# Side-chain changes in a minibinder against a MerR-type HTH domain

The starting design is a helical minibinder of 84 residues that rests its second and third helices against the target, an HTH merR-type domain-containing protein from Pseudomonadota.

Starting design: GVEEVKRIKRRKARRAAREAREAVEAIARENGLDPSEHLKDIENAEKVMLKDVDNEDDPKAIAFFIEDFKDVLADIIQEQIDLA

Target: MLRIGEVAKQTGVSVDAIRHYTRKGLLAPSRDSSNRYQLYSGSDVQRVRFILQAKRLGYTLKEINEIVREAGQGRSPCPRVREIIEARIDENRQRVDELNAVQARMETALERWKSMPDGVPIGDSVCLLIEGETE

Binder helix 2 follows the target's S34–N35 loop and the strand residues R36 and Y37. Acidic binder side chains, mostly on helix 3, pair with target arginines R3, R19, R31 and R36. All structures and binding outcomes here are computational predictions, with no measurement behind them. Each step modifies the working design, the best so far, and is compared with it.

## 1. D68E+D71E

Binder D68 forms salt bridges with target R3 and R19 and touches Y37, while binder D71 pairs with R19. The variant outperforms the start by a wide margin in silico and becomes the working design. E68 keeps R3 and Y37 but leaves R19 to E71. Glutamate carries the same charge on a longer side chain, which may reach the arginines more comfortably.

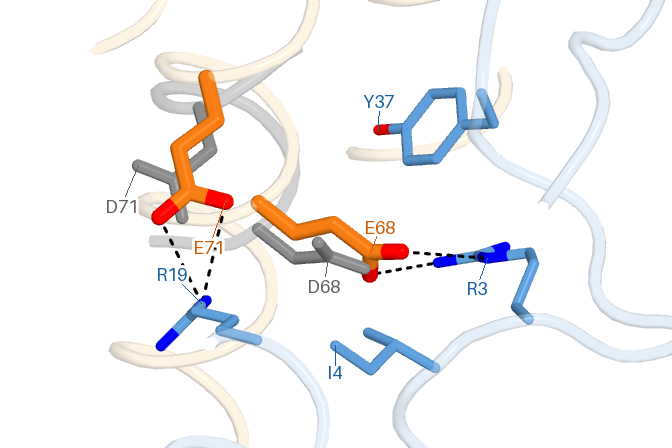
D68E+D71E, with old side chains in gray, new ones in orange, and target R3, I4, R19 and Y37 in blue. Only one of the repeated predictions is pictured each time, with dashes for its possible hydrogen bonds; the text follows the consensus of the predictions, so the two can differ.

## 2. A45Y+F64T+E68D+E79Y

Binder A45 touches target Y37, F64 covers target I4, G5 and V15, and E68 and E79 pair with target R3 and R36, respectively. This combination underperforms badly, yielding no reliable pose. Crowding at position 45 and weakened charge pairing are both plausible causes.

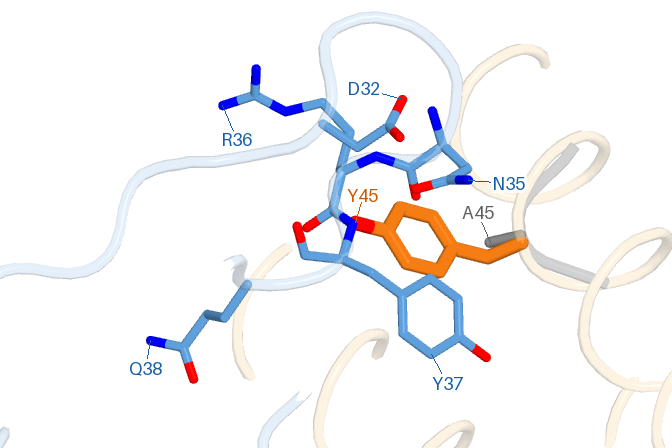
A45Y laid onto the earlier pose, near target N35, R36 and Y37.

## 3. E71L+D75A

Binder E71 and D75 form salt bridges with target R19 and R31, respectively. The variant strongly underperforms in silico. L71 still touches R19, but A75 has no stable partner. The binder shifts, gaining salt bridges to target K9 and R36 while its N44 leaves the target loop. These gains apparently cannot make up for the losses.

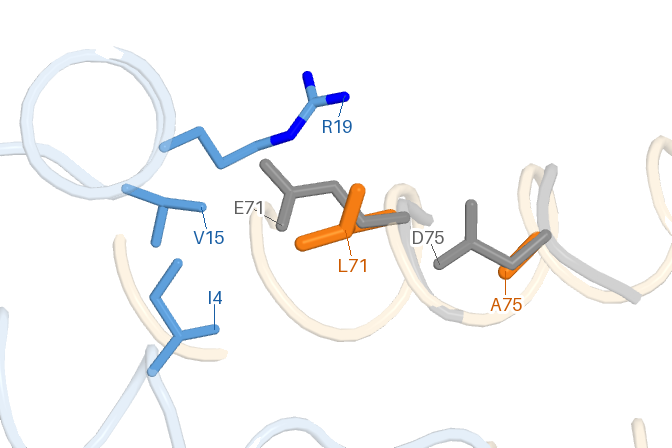
E71L+D75A, with the old binder laid onto the new pose, near target I4, V15 and R19.

## 4. A45L+F69H+D75E+E79R

Binder A45 and, faintly, F69 touch target Y37, while D75 and E79 pair with target R31 and R36. The result underperforms severely and cannot be placed with confidence. Added bulk beside Y37 or altered arginine pairing could be responsible.

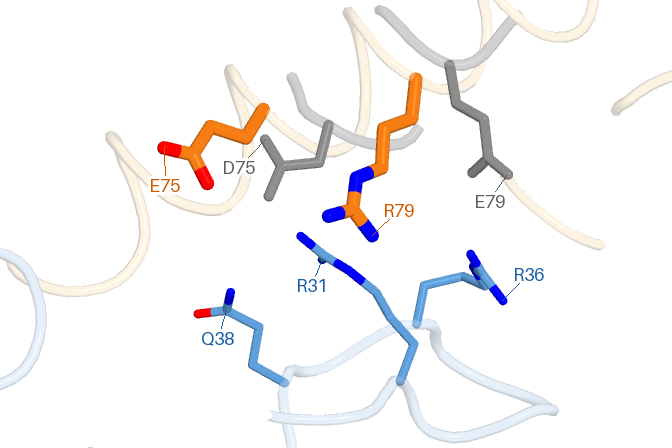
D75E+E79R laid onto the earlier pose, beside target R31, R36 and Q38.

## 5. D41L+F64D

Binder D41 lies against target R36, and F64 against target I4, G5 and V15. The pair outperforms the working design in silico and is carried forward. L41 contacts both S34 and R36, whereas D64 retains only V15. Binder A45 gains a backbone hydrogen bond to target Y37, and E68 now touches I4. Leucine may suit the nonpolar stem of R36, although neither change is tested alone.

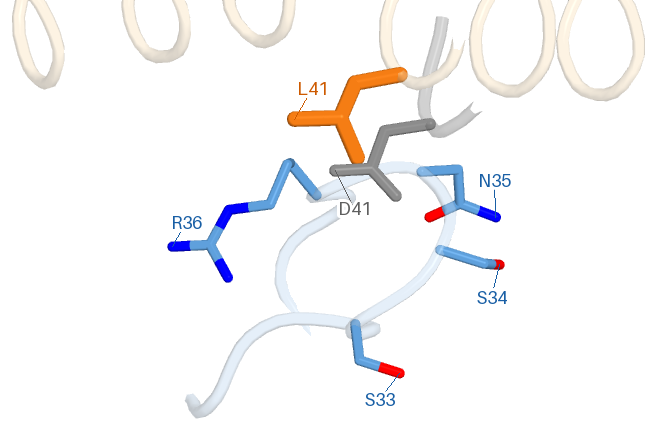
D41L beside target S33, S34, N35 and R36.

## 6. N44K+D52M

Binder N44 hydrogen-bonds to the backbone of target S34, and D52 pairs with target R3. In silico, the variant underperforms heavily, with no dependable pose. Methionine cannot form the salt bridge, and lysine is probably a poor substitute for a short amide against the loop.

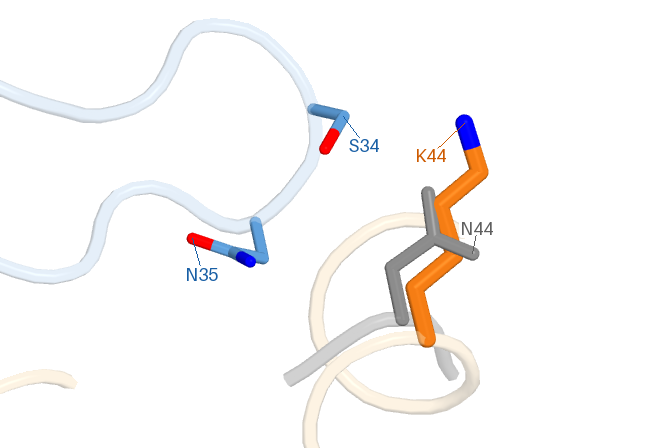
N44K laid onto the earlier pose, beside target S34 and N35.

## 7. E22R+E43D

Binder E22, on helix 1, and E43, on helix 2, make no persistent target contact. Predicted performance is essentially unchanged, and the working design stays. The new side chains also lack target partners, which likely explains the tie.

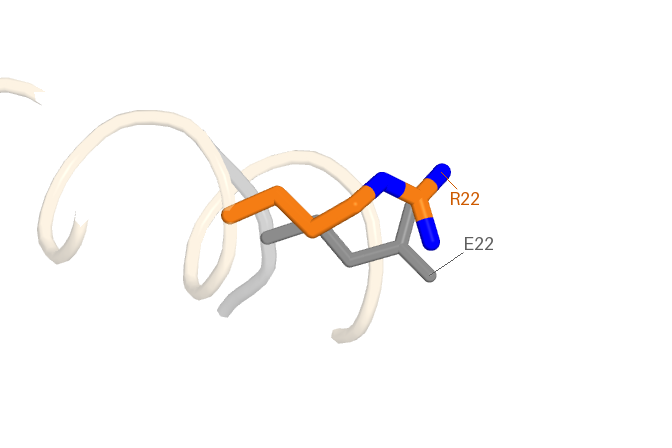
E22R, with no target residue near enough to draw.

## 8. A45E+D75A

Binder A45 rests on target Y37 and makes a backbone hydrogen bond to it, while D75 pairs with target R31. The variant underperforms by a large margin, and its placement is uncertain. Glutamate may crowd the target strand just as alanine removes a salt bridge.

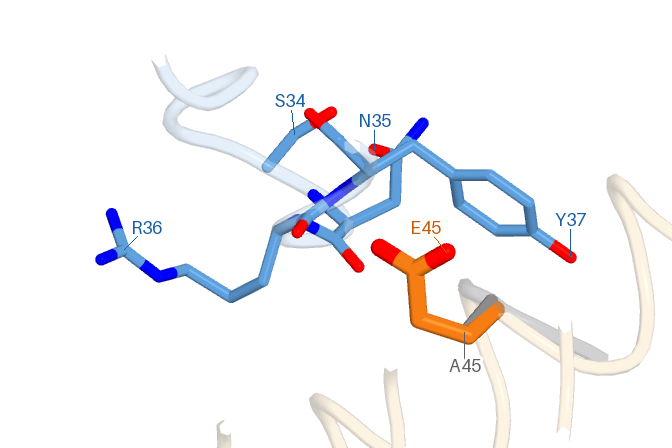
A45E laid onto the earlier pose, near target S34, N35, R36 and Y37.

## 9. E4R+E43D

Neither E4 nor E43 of the binder engages the target steadily. The variant roughly matches the working design in silico and is not kept. R4 and D43 remain unengaged, so the charge reversal on helix 1 seems too remote to matter.

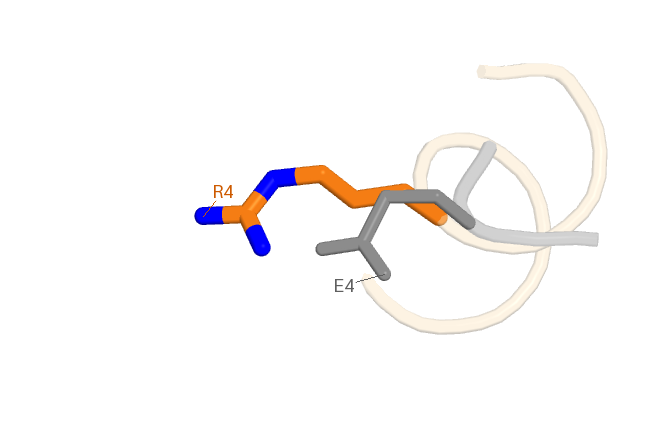
E4R, with no target residue in drawing range.

## 10. R14E+L39E

Binder R14 and L39 lie outside the interface, on helices 1 and 2. The computed outcome is about even, and the pair is set aside. Neither glutamate finds a target partner, suggesting that extra negative charge is of little use unless it is well placed.

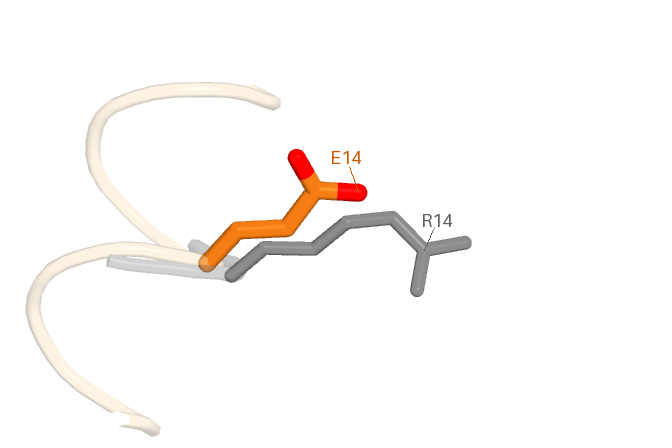
R14E, with no target residue close enough to show.

## 11. A45I+E79W

Binder A45 sits against target Y37, and E79 pairs with target R36. This variant greatly underperforms in silico, with no credible pose. Branched isoleucine may not fit where the binder backbone approaches so closely, and tryptophan trades a salt bridge for bulk.

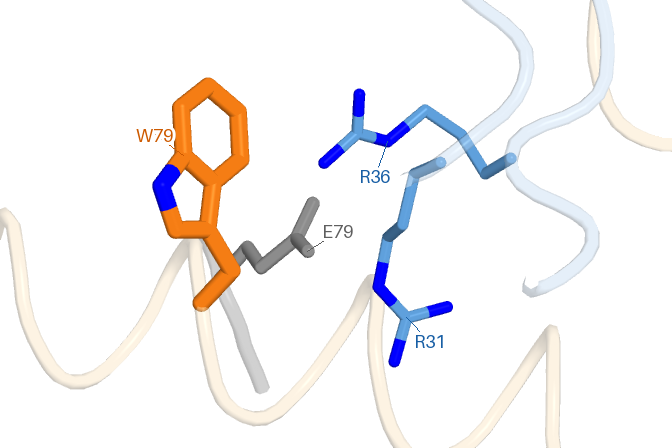
E79W laid onto the earlier pose, beside target R31 and R36.

## 12. A45N+E67F+E68V+I76S

Binder A45 and E68 both touch target Y37, with E68 also meeting R3 and I4. Binder E67 grazes target R19, and I76 leans on target R36. The combination underperforms sharply and gives no trustworthy pose. Likely contributors include the lost acid at 68, reduced packing at 76 and a larger residue at 45.

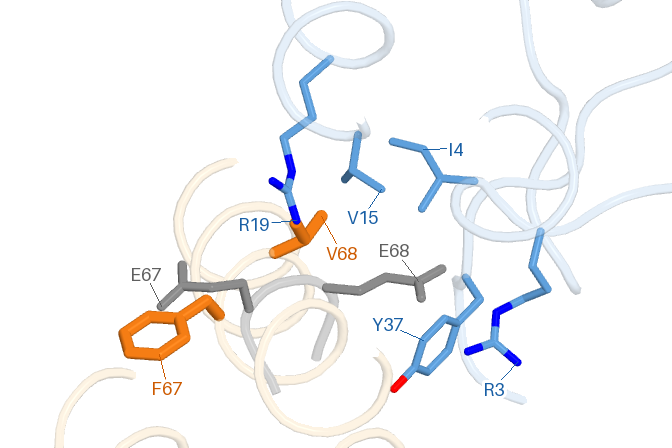
E67F+E68V laid onto the earlier pose, near target R3, I4, R19 and Y37.

## 13. L33V+K40Q

Binder L33, in a loop, and K40, on helix 2, have no lasting target contacts. The variant performs on a par with the working design, which is retained. V33 and Q40 likewise stay out of the interface, consistent with the neutral result.

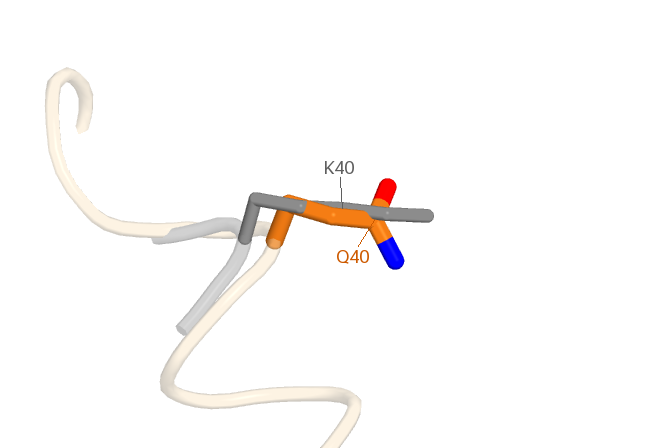
K40Q, with no target residue near enough to appear.

## 14. L41A+D52E+E67D+E79R

Binder L41 touches target S34 and R36, D52 and E79 pair with target R3 and R36, and E67 brushes target R19. In silico the result is level with the working design and is not adopted. E52 keeps R3, A41 and D67 make only glancing contacts, and R79 lies against R36 despite their like charges. Binder E71 moves from R19 to target R31, and D75 gains a salt bridge to R36, which may offset the losses.

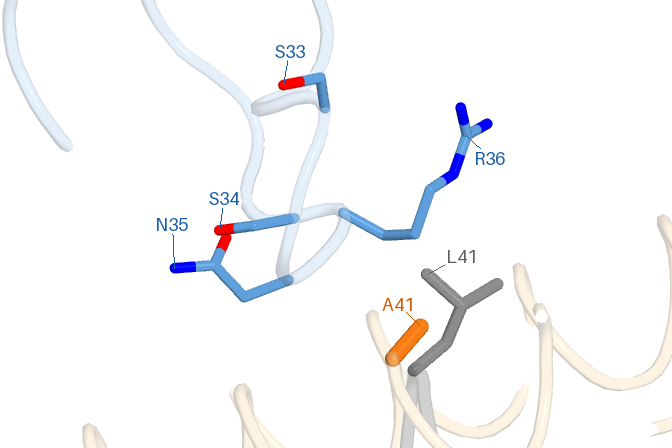
L41A beside target S33, S34, N35 and R36.

## 15. A45S+F69E+E71D+D75E

Binder A45 contacts target Y37, which F69 only skims, while E71 and D75 pair with target R19 and R31. The variant underperforms markedly, leaving the pose unresolved. Positions 71 and 75 stay acidic, so their altered reach or the added polarity near Y37 may be the cause.

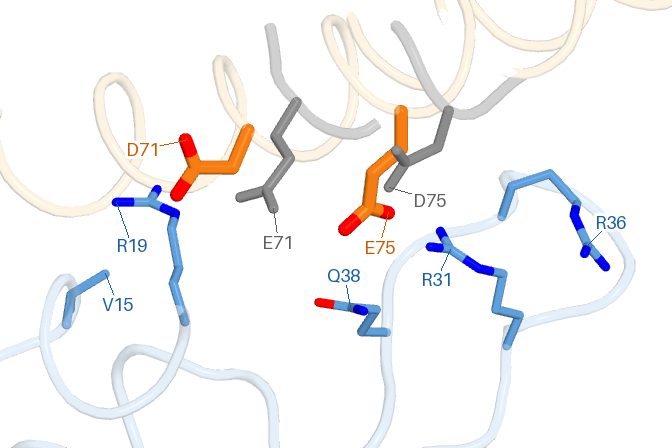
E71D+D75E laid onto the earlier pose, near target R19, R31 and R36.

## 16. N44L+M49E+D64N+F65N

Binder N44 hydrogen-bonds to target S34, D64 touches target V15, and M49 and F65 lightly contact target Y37 and R3, respectively. The set underperforms drastically in silico, and no reliable complex emerges. Leucine cannot supply the side-chain hydrogen bond, one possible reason among several.

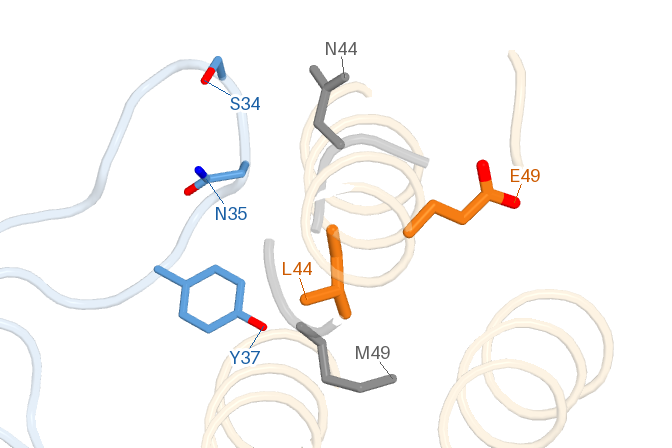
N44L+M49E laid onto the earlier pose, beside target S34, N35 and Y37.

## 17. E43D+F65Q+E79D+Q80R

Binder F65 grazes target R3 and E79 pairs with target R36, whereas E43 and Q80 lack regular target partners. The variant outperforms the working design in silico and replaces it. D79 only brushes R36, and the other new residues make no stable contact. Binder D75 picks up R36, while E71 pairs with target R31 and draws away from R19. Binder A45 loses its backbone hydrogen bond, and V48 its contact with target N35. The rearranged salt bridges may help, but a similar pattern brings no gain in step 14, so contacts do not fully explain the result.

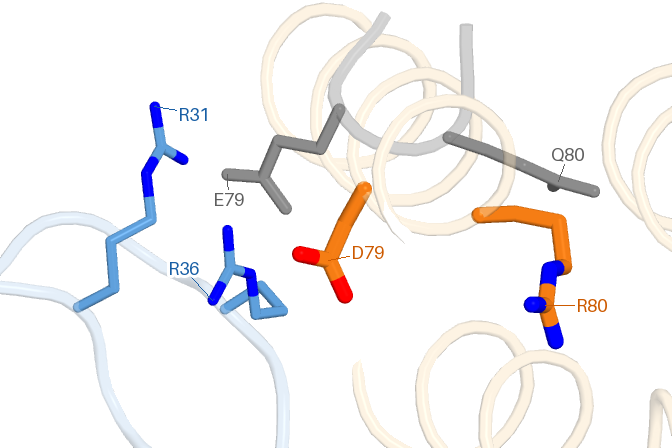
E79D+Q80R near target R31 and R36.

## 18. L41H+N44T

Binder L41 rests on target S34 and R36, and N44 hydrogen-bonds to the S34 backbone. The pair underperforms in silico and is dropped. H41 keeps its packing and adds a hydrogen bond to the target S33 backbone, and binder A45 regains its bond to Y37. T44 still touches S34 and N35 but lacks the hydrogen bond, a loss that may outweigh those gains.

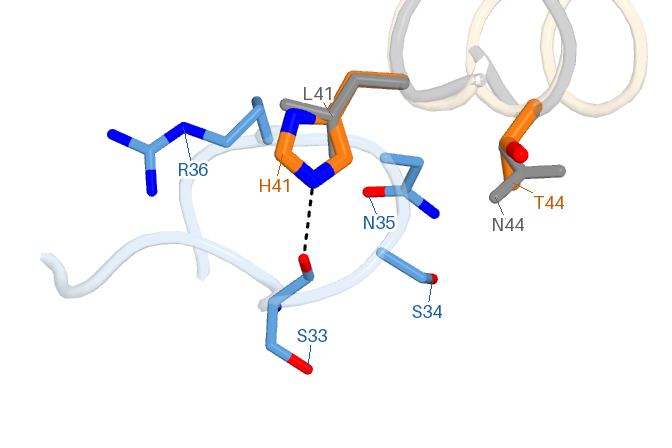
L41H+N44T beside target S33, S34, N35 and R36.

## The final design and what the target favors

The best design comes from step 17 and far outperforms the start in silico, with a confidently predicted interface. It carries D41L+E43D+F64D+F65Q+D68E+D71E+E79D+Q80R, accumulated in steps 1, 5 and 17.

Final design: GVEEVKRIKRRKARRAAREAREAVEAIARENGLDPSEHLKLIDNAEKVMLKDVDNEDDPKAIADQIEEFKEVLADIIQDRIDLA

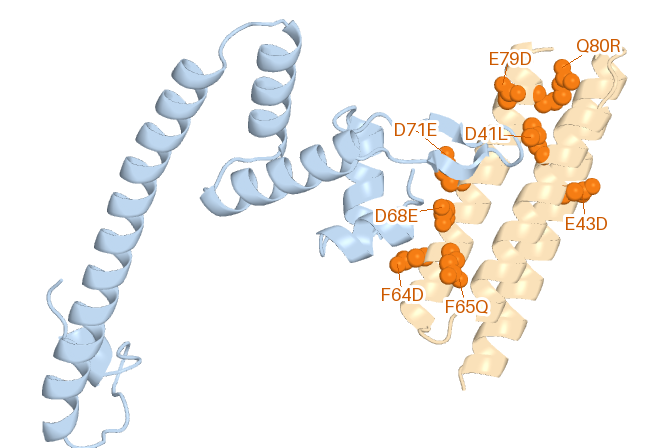
The final complex, with the target in pale blue, the binder in pale orange, and side chains that differ from the start as orange spheres.

Because changes always come in groups, preferences at single positions are inferences. The predictions favor acids placed to meet the target's arginines: aspartate or glutamate at binder position 52 and glutamate at 68 for R3, glutamate at 71 for R31 or R19, and aspartate at 75 for R31 and R36. An acid at 79 appears dispensable when D75 takes over R36.

They also favor nonpolar packing on target R36 and Y37, supplied by binder L41, A45, V48, V72 and I76, with N44 hydrogen-bonding to the target S34 backbone. Binder positions 64 and 65 need not be aromatic, and the tested helix 1 positions tolerate charge reversal.

The predictions argue against enlarging binder A45, replacing N44 or D75, and removing the acids that face target R3, since every variant containing such a change underperforms.